Q: The target is the bacterial RNA polymerase sigma factor RpoS, or part of it: MKQSIVKWLFELNAKQREVLARRFGLLGYEAATLEDVGREIGLTRERVRQIQVEGLRPPAGNPAGSGAEHRSAIPRIRHFS

The starting antibody Fv is: VH: QVQLVQSGAEVKKPGSSVKVSCKASGGSVSRFIISWVRQAPGQGLEWMGWIGRLYDNTNYAQKFQGRVIITADESSNTAYMELNSLKSEDTAVYYCAKRGRFIGGYVVVPDTAAADIWGQGTMVTVSS VL: DIVLTQTPLSLPVSLGDQASISCRSSQSLLSGSGNNYLHWYLQKPGQSPKLLIYKASNRASGVPDRFSGSGSGTDFTLKISRVEAEDLGVYFCSQTIQTGPITFGAGTKLELK

Backbone model:
Amino acid sequence: MKQSIVKWLFELNAKQREVLARRFGLLGYEAATLEDVGREIGLTRERVRQIQVEGLRPPAGNPAGSGAEHRSAIPRIRHFS
Amino acid sequence: QVQLVQSGAEVKKPGSSVKVSCKASGGSVSRFIISWVRQAPGQGLEWMGWIGRLYDNTNYAQKFQGRVIITADESSNTAYMELNSLKSEDTAVYYCAKRGRFIGGYVVVPDTAAADIWGQGTMVTVSS
Amino acid sequence: DIVLTQTPLSLPVSLGDQASISCRSSQSLLSGSGNNYLHWYLQKPGQSPKLLIYKASNRASGVPDRFSGSGSGTDFTLKISRVEAEDLGVYFCSQTIQTGPITFGAGTKLELK
């Protein structure tokens, strides 16, 4: 489960990976609110929210394989809040 | 281990500019927030601004707005602070410092949310 | 700008004494997540600042357990249980509740009597 979450995170771009890791307490971060993440990385709460939404979207392109794998690897993030 | 090594001391005339470098090792400058803080002789610490290359953002203290330019170059792994229109009151030690950690795989390292690694400082003396 | 007021500005001690330094903030440093964005640094003579305590109470890597931080909101304290010679220097508090401006206290000089 955690190895799958880490693999999923490293499929994301660096911005998305850091935001999601900070939001949900992954990769050694303590879980933080959108506002606290923004405070720590120098962005507004809204910009952090947008990056989070982009990182949670299914990938575009090869819809048959990539989209299904990406969605199935998305973690149960609510359990960390 | 992250280290920040700054360029050497400089003596400048009023009205000129200085560009101080801050070379990172043990991590990528593009993954940190690099802050610049100065300290006039016998005085406290004064924040000048920071750059966060991952998110392409900068923030400058109002006092230095229009005179300071903070940049970073990924190819040399170096951050820079340029201060223009120097005055005698700009005589100080200039520090770079990093905030944040780089994400370079599955590594568990606490993020302090503070300036946790500092360069050695660069003395800039402004005199006629 | 958030003003950080340190007291005392000078703290004479004998080695082995307990030392206590206060930092008061003009605004709350407590976030909605329950974190206090207040940090403590030590600047030894001729050196750059070094992080001691982050987020009010967490010791940075390599910092001895004789250093402790406490407080929340606007009132914060740094304590040294038994002062050693290597602890002498100027202590600064700093806040990062704002992304800018980042501000520092004026410093507290810990020095021998």

Where do they meet?

A: The site spans helical residues, including Lys15, Arg17, Glu18 and Asp36 to Ile41, and loops bearing Tyr29, Glu30, Gly42 and Leu43. H: and L: mark the antibody's heavy and light chains, each numbered sequentially; unprefixed residues are the target's. All structures and binding effects here come from computation, not experiment.

Q: What does H:Y106F do in CDR-H3?

A: Predicted affinity is essentially unchanged. Tyrosine rests against Val6 and Leu27, and phenylalanine keeps only Val6, so the hydroxyl seems dispensable. The starting sequence remains the working design.

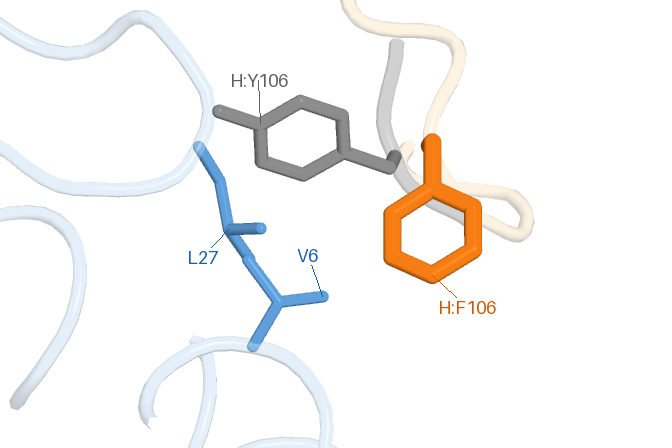
H:Y106F near Val6 and Leu27, with the old side chain gray, the new one orange and target residues blue. These views use one predicted model apiece and draw its polar contacts as dashes; the text follows the consensus of the predictions, so the two can differ.

Q: And H:Y55R in CDR-H2?

A: This mutant is predicted to bind far more weakly. The tyrosine nestles among Lys15, Glu18, Ile41, Leu43 and Ile51, hydrogen bonding to Glu18. Arginine yields no reliable pose; its charge probably suits this largely greasy pocket poorly.

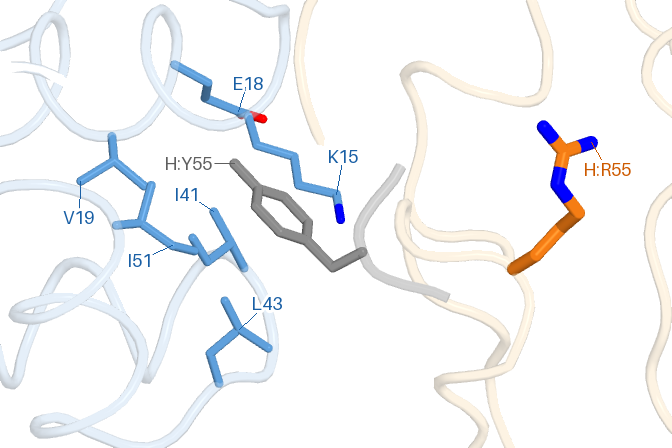
H:Y55R laid onto the earlier pose, with Lys15, Glu18, Ile41, Leu43 and Ile51.

Q: What about L:N35K in CDR-L1?

A: Predicted affinity increases, and this becomes the working design. Asparagine only grazes Asp36, whereas lysine brushes Glu30, Ala31, Ala32, Asp36 and Glu40. No firm bond forms there, but a positive charge plausibly complements the acidic patch.

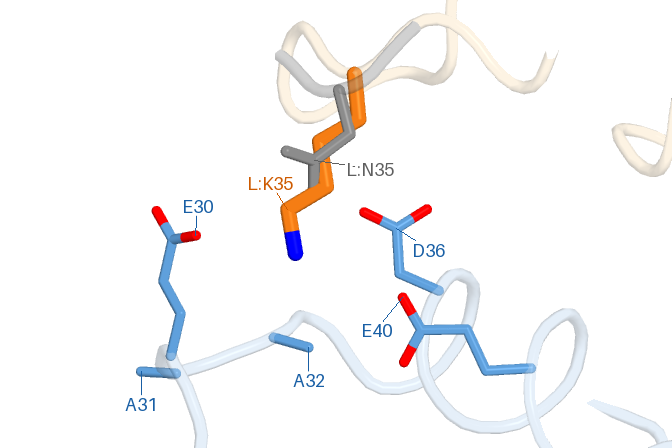
L:N35K beside Glu30, Ala31, Ala32, Asp36 and Glu40.

Q: Suppose H:I103T, L:K35Q and L:Y37V come together?

A: The mutant ranks worse than the working design. In CDR-H3, H:Ile103 lies against Phe10, Arg17, Glu18, Leu27 and Tyr29, while threonine just skims Phe10 and Tyr29. In CDR-L1, valine gives up the tyrosine's contacts with Asp36, Arg39 and Glu40. A hydrogen bond from L:Gln35 to Glu30 apparently cannot compensate.

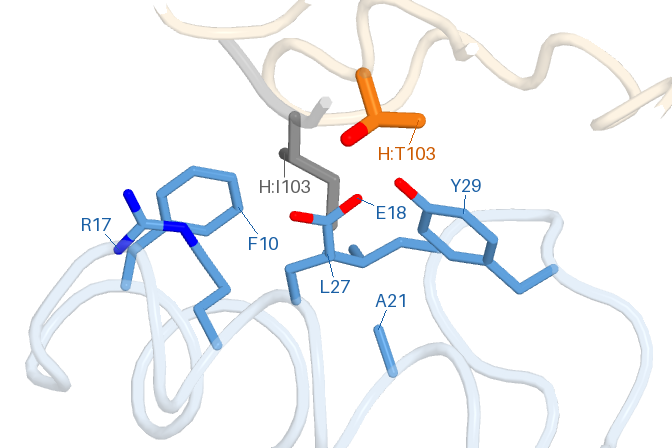
H:I103T with Phe10, Arg17, Glu18, Leu27 and Tyr29.

Q: And H:I103K alone?

A: It is expected to be a weaker binder. Lysine loses the isoleucine's packing and backbone hydrogen bond to Glu18, finding no lasting partner. Repulsion from Arg17 may contribute.

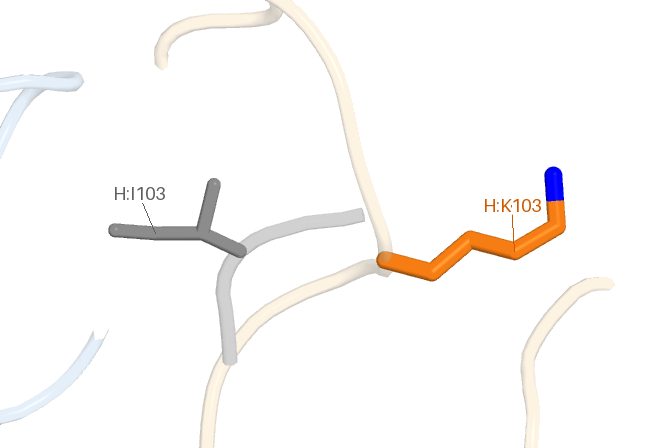
H:I103K, with the old binder laid onto the new pose and no target residue close enough to draw.

Q: How about H:N57Q, H:I103Q and L:K35H?

A: They come out far behind in the prediction. With no dependable pose, the cause is unclear. At stake are the hydrogen bond from H:Asn57 in CDR-H2 to the Gly42 backbone, the packing of H:Ile103 and the charge of L:Lys35.

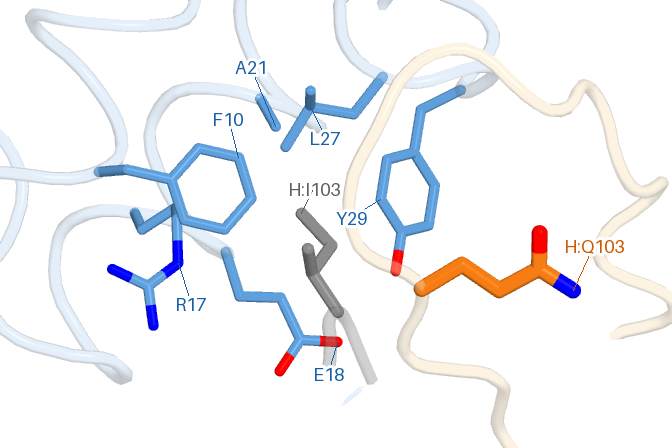
H:I103Q with Phe10, Arg17, Glu18, Leu27 and Tyr29.

Q: What if H:Y106L, L:S33L and L:I97L are combined?

A: Predicted affinity decreases sharply, and the pose is uncertain. In the working design, H:Tyr106 has no stable contact, L:Ile97 in CDR-L3 holds Arg39, and L:Ser33 in CDR-L1 hydrogen bonds to Asp36. Leucine's side chain cannot make that last bond, which is one possible cause.

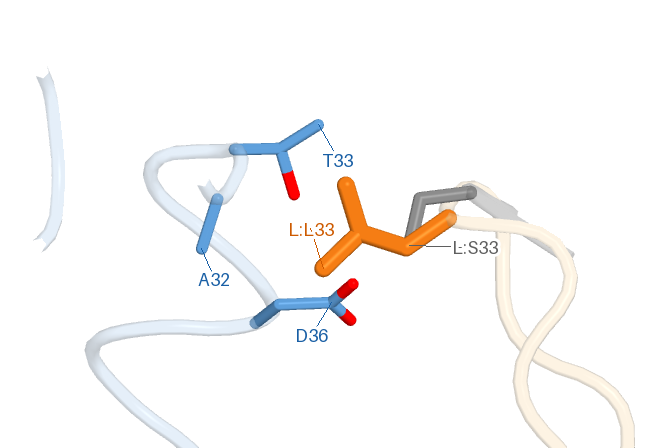
L:S33L laid onto the earlier pose, beside Ala32, Thr33 and Asp36.

Q: And H:D111G with L:Y37L?

A: The pair is predicted to bind more weakly. In CDR-H3, glycine forfeits the aspartate's salt bridge to Arg22 and packing on Tyr29. Leucine keeps Arg39 but loses Asp36 and Glu40. Either loss could matter.

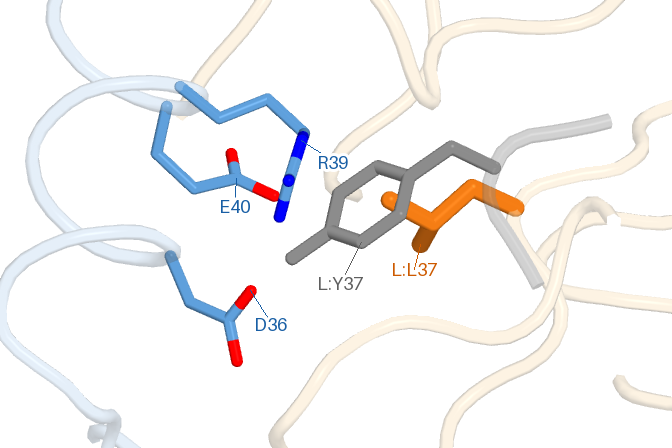
L:Y37L beside Asp36, Arg39 and Glu40.

Q: What happens with H:Y55F, H:I103E and L:G32S?

A: This mutant comes out ahead in the prediction and becomes the working design. Phenylalanine drops a hydrogen bond to the Lys15 backbone but still fills the pocket, now touching Glu18 too. Glutamate trades the isoleucine's broad packing for a salt bridge to Arg17. In CDR-L1, serine hydrogen bonds to Glu35, where glycine had no regular partner. The credit cannot be divided.

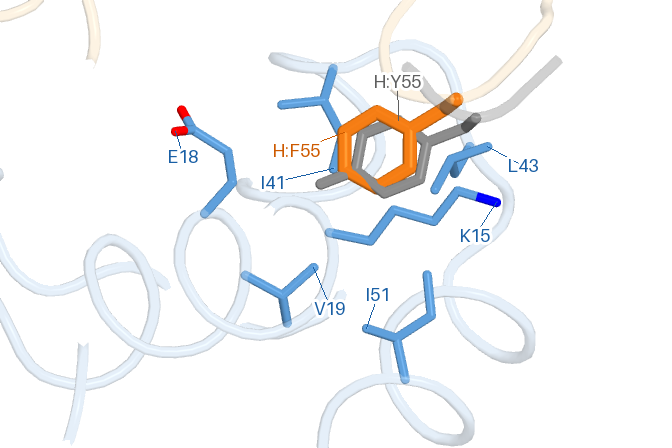
H:Y55F among Lys15, Glu18, Val19, Ile41, Leu43 and Ile51.

Q: What about H:V109L with L:Y37W?

A: The ranking stays about level, so neither is kept. Neither valine nor leucine engages the target from CDR-H3. Tryptophan still covers Arg39 and Glu40 and adds Asp36, perhaps offsetting the lost hydrogen bond to Glu40.

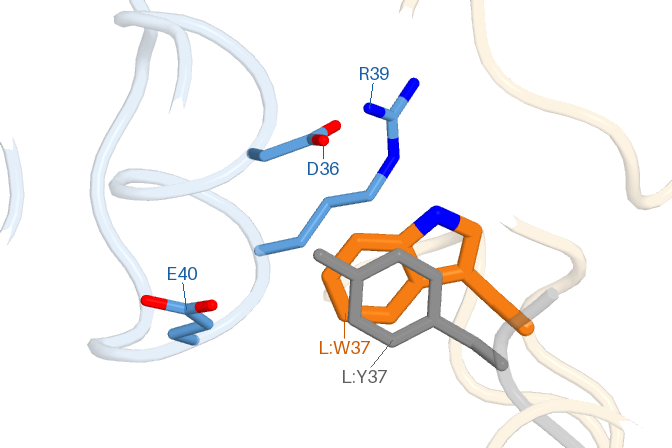
L:Y37W beside Asp36, Arg39 and Glu40.

Q: And H:L54Q, H:N57T and H:V108S?

A: Predicted affinity decreases. In CDR-H2, glutamine exchanges the leucine's packing on Ala14, Lys15 and Glu18 for a hydrogen bond to the Ala14 backbone. Threonine loses the asparagine's bonds to the Ile41 and Gly42 backbone. Serine sheds only a faint CDR-H3 contact with Gly28, so the CDR-H2 substitutions are likelier causes.

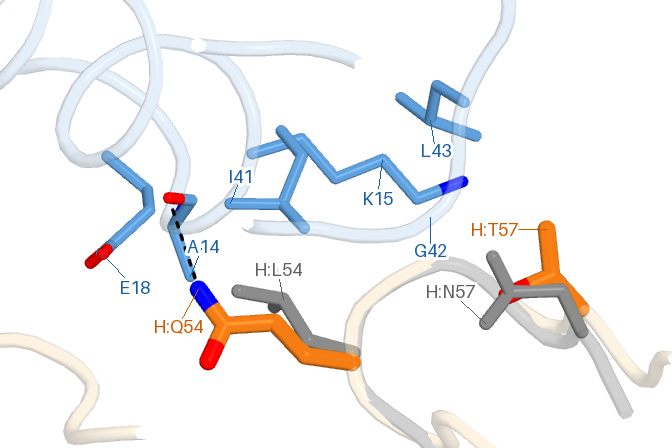
H:L54Q and H:N57T with Ala14, Lys15, Glu18, Ile41, Gly42 and Leu43.

Q: How do H:D56Y, L:Y37N and L:I97L fare?

A: The mutant ranks far worse, and its pose shifts. L:Asn37 leaves Arg39 and Glu40 and merely grazes Glu30, L:Leu97 lets go of Arg39, and H:Tyr56 loses the aspartate's marginal contact with Lys15. Releasing Arg39 may unsettle the light chain.

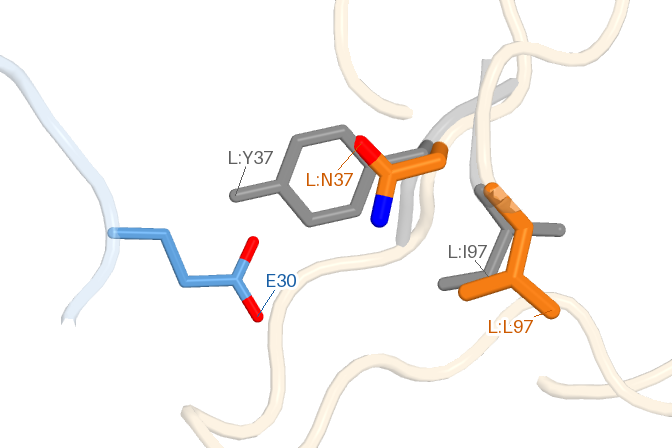
L:Y37N and L:I97L with Glu30, the old binder laid onto the new pose.

Q: What about H:F55L with L:K35R?

A: This is expected to be a much weaker binder. Leucine retains Lys15, Ile41 and Leu43 but misses Glu18, Val19 and Ile51. Arginine keeps the lysine's hydrogen bond to the Ala31 backbone and adds a salt bridge to Glu40. The underfilled pocket is the more obvious suspect.

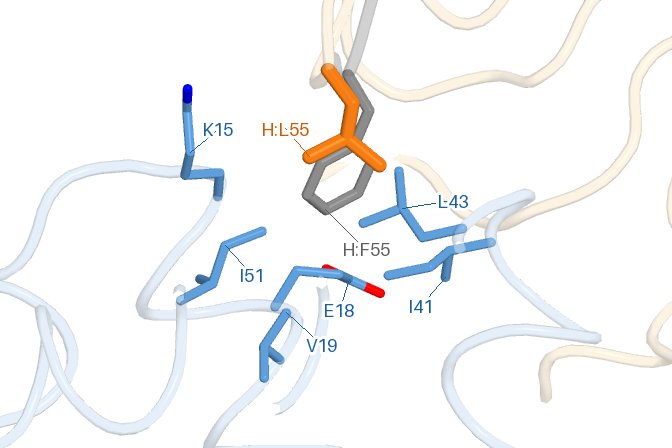
H:F55L among Lys15, Glu18, Val19, Ile41, Leu43 and Ile51.

Q: And L:K35R with H:N57L?

A: It comes out behind in the prediction. Arginine gains salt bridges to Glu30 and Asp36, while leucine replaces the asparagine's backbone-directed hydrogen bonds with packing on Gly42 and Leu43. That exposed backbone may prefer a polar partner, though arginine could also carry a cost.

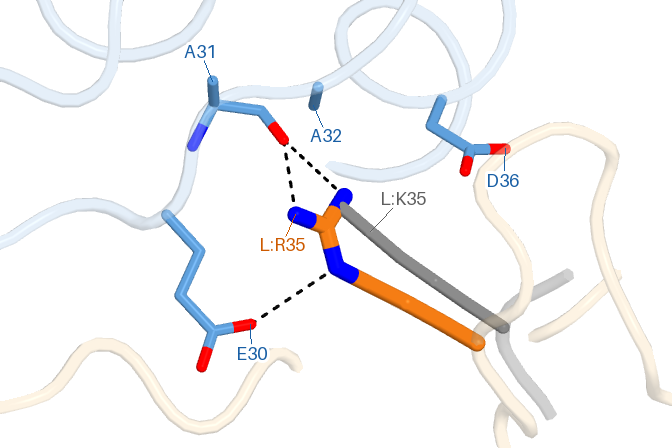
L:K35R beside Glu30, Ala31, Ala32 and Asp36.

Q: What does L:Y37W do alone?

A: Predicted affinity hardly moves, and the working design stands. Tryptophan again swaps the Glu40 hydrogen bond for contact with Asp36, suggesting that either ring serves here.

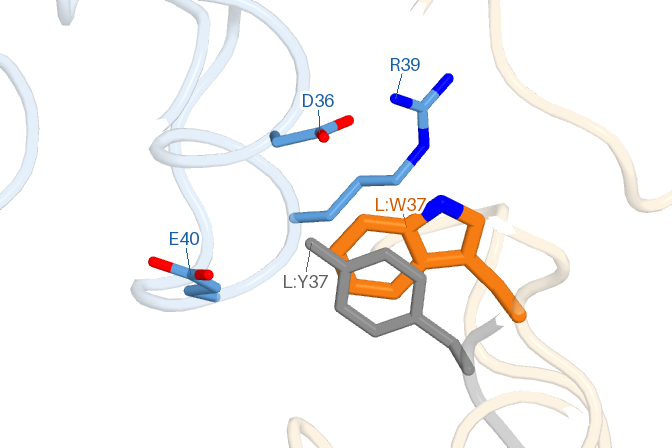
L:Y37W as a single substitution, beside Asp36, Arg39 and Glu40.

Q: And H:F55S, H:Y106T and L:S32E?

A: Together they are predicted to bind far more weakly. Serine vacates the pocket, and threonine loses the tyrosine's present contacts with Val6 and Phe10. Glutamate gives up the Glu35 hydrogen bond and pairs with Arg39, but sits near the similarly charged Asp36. Lost packing and repulsion may both contribute.

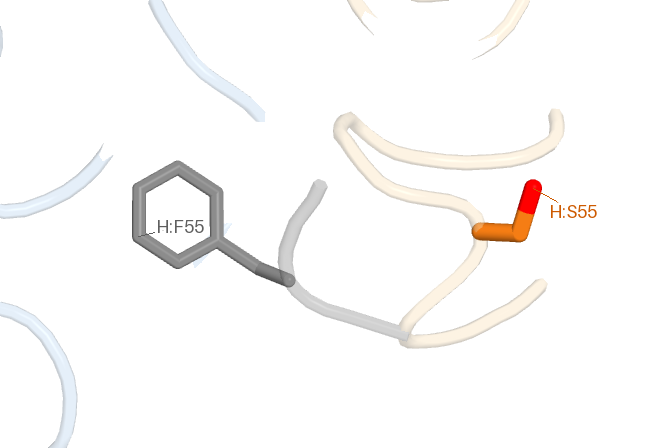
H:F55S, with the old binder laid onto the new pose and no target residue close enough to draw.

Q: What about H:E103G, L:T96N and L:I97L?

A: The mutant ranks about the same and is not kept. Glycine loses the Arg17 salt bridge, but its backbone bonds to Glu18, and neighbouring H:Phe102 settles against Glu18 and Ile41, possibly compensating. Both CDR-L3 substitutions preserve their contacts with Arg39, so L:Leu97 is tolerated in this setting.

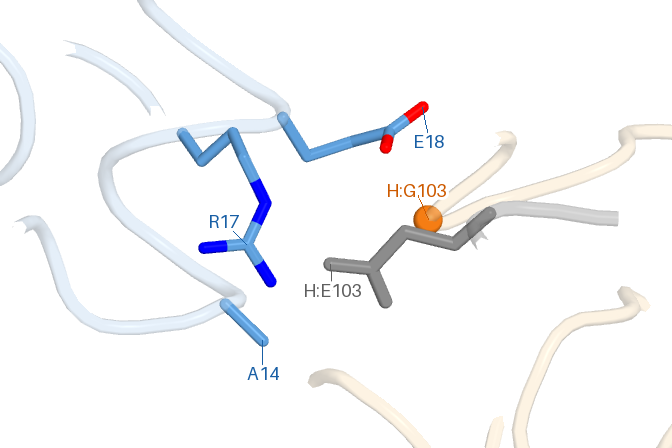
H:E103G near Ala14, Arg17 and Glu18.

Q: And L:Y37E with L:K55R?

A: The pair is predicted to bind more tightly and becomes the working design. Glutamate replaces the tyrosine's packing and hydrogen bond with a salt bridge to Arg39, although it lies near Glu40. In CDR-L2, arginine bridges both Glu30 and Glu40, where lysine reached only Glu30, and may ease that repulsion. H:Asp111 loses its Arg22 salt bridge but bonds backbone to backbone with Gly28. Neither substitution can be credited alone.

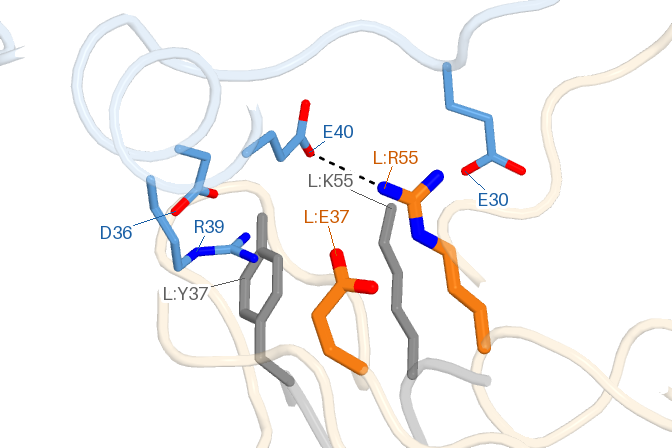
L:Y37E and L:K55R with Glu30, Asp36, Arg39 and Glu40.

Q: Which design is best overall?

A: That one, carrying H:Y55F, H:I103E, L:G32S, L:N35K, L:Y37E and L:K55R. It ranks far better than the start, with a confidently predicted interface.

Its sequence is: VH: QVQLVQSGAEVKKPGSSVKVSCKASGGSVSRFIISWVRQAPGQGLEWMGWIGRLFDNTNYAQKFQGRVIITADESSNTAYMELNSLKSEDTAVYYCAKRGRFEGGYVVVPDTAAADIWGQGTMVTVSS VL: DIVLTQTPLSLPVSLGDQASISCRSSQSLLSSSGKNELHWYLQKPGQSPKLLIYRASNRASGVPDRFSGSGSGTDFTLKISRVEAEDLGVYFCSQTIQTGPITFGAGTKLELK

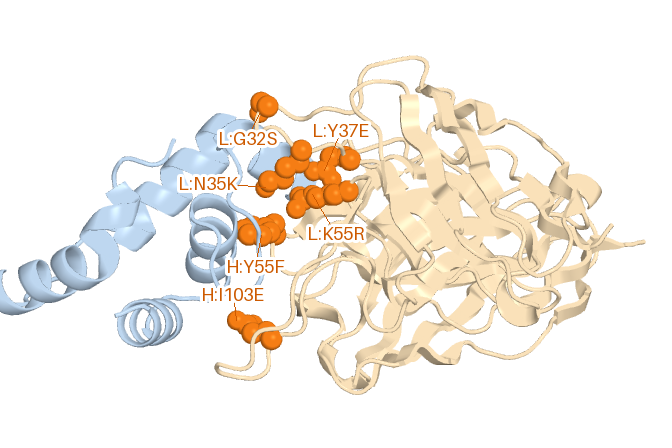
The final complex, with the target pale blue, the binder pale orange and side chains that differ from the start as orange spheres.

Q: What does this target want from a binder?

A: The predictions favor an aromatic ring at H:55, filling the pocket lined by Val19, Ile41, Leu43 and Ile51. Beside it, they support keeping leucine at H:54 for packing and asparagine at H:57 for the Ile41 and Gly42 backbone.

They also favor matched charges: lysine at L:35 by the acidic patch, and glutamate at L:37 facing Arg39, together with arginine at L:55 facing Glu30 and Glu40. An aromatic ring also serves at L:37. Small CDR-L1 serines supply hydrogen bonds to Thr33 and Asp36, and CDR-L3 holds Arg39. Glutamate at H:103 pairs with Arg17, though glycine is tolerated in one combination.

The clearest things to avoid are arginine at H:55 and lysine at H:103. Evidence from combined substitutions also cautions against smaller side chains at H:55, valine, leucine or asparagine at L:37, and replacing the CDR-L1 serines at L:32 and L:33 with acidic or greasy residues. An extra salt bridge does not guarantee higher predicted affinity, especially when packing is lost elsewhere.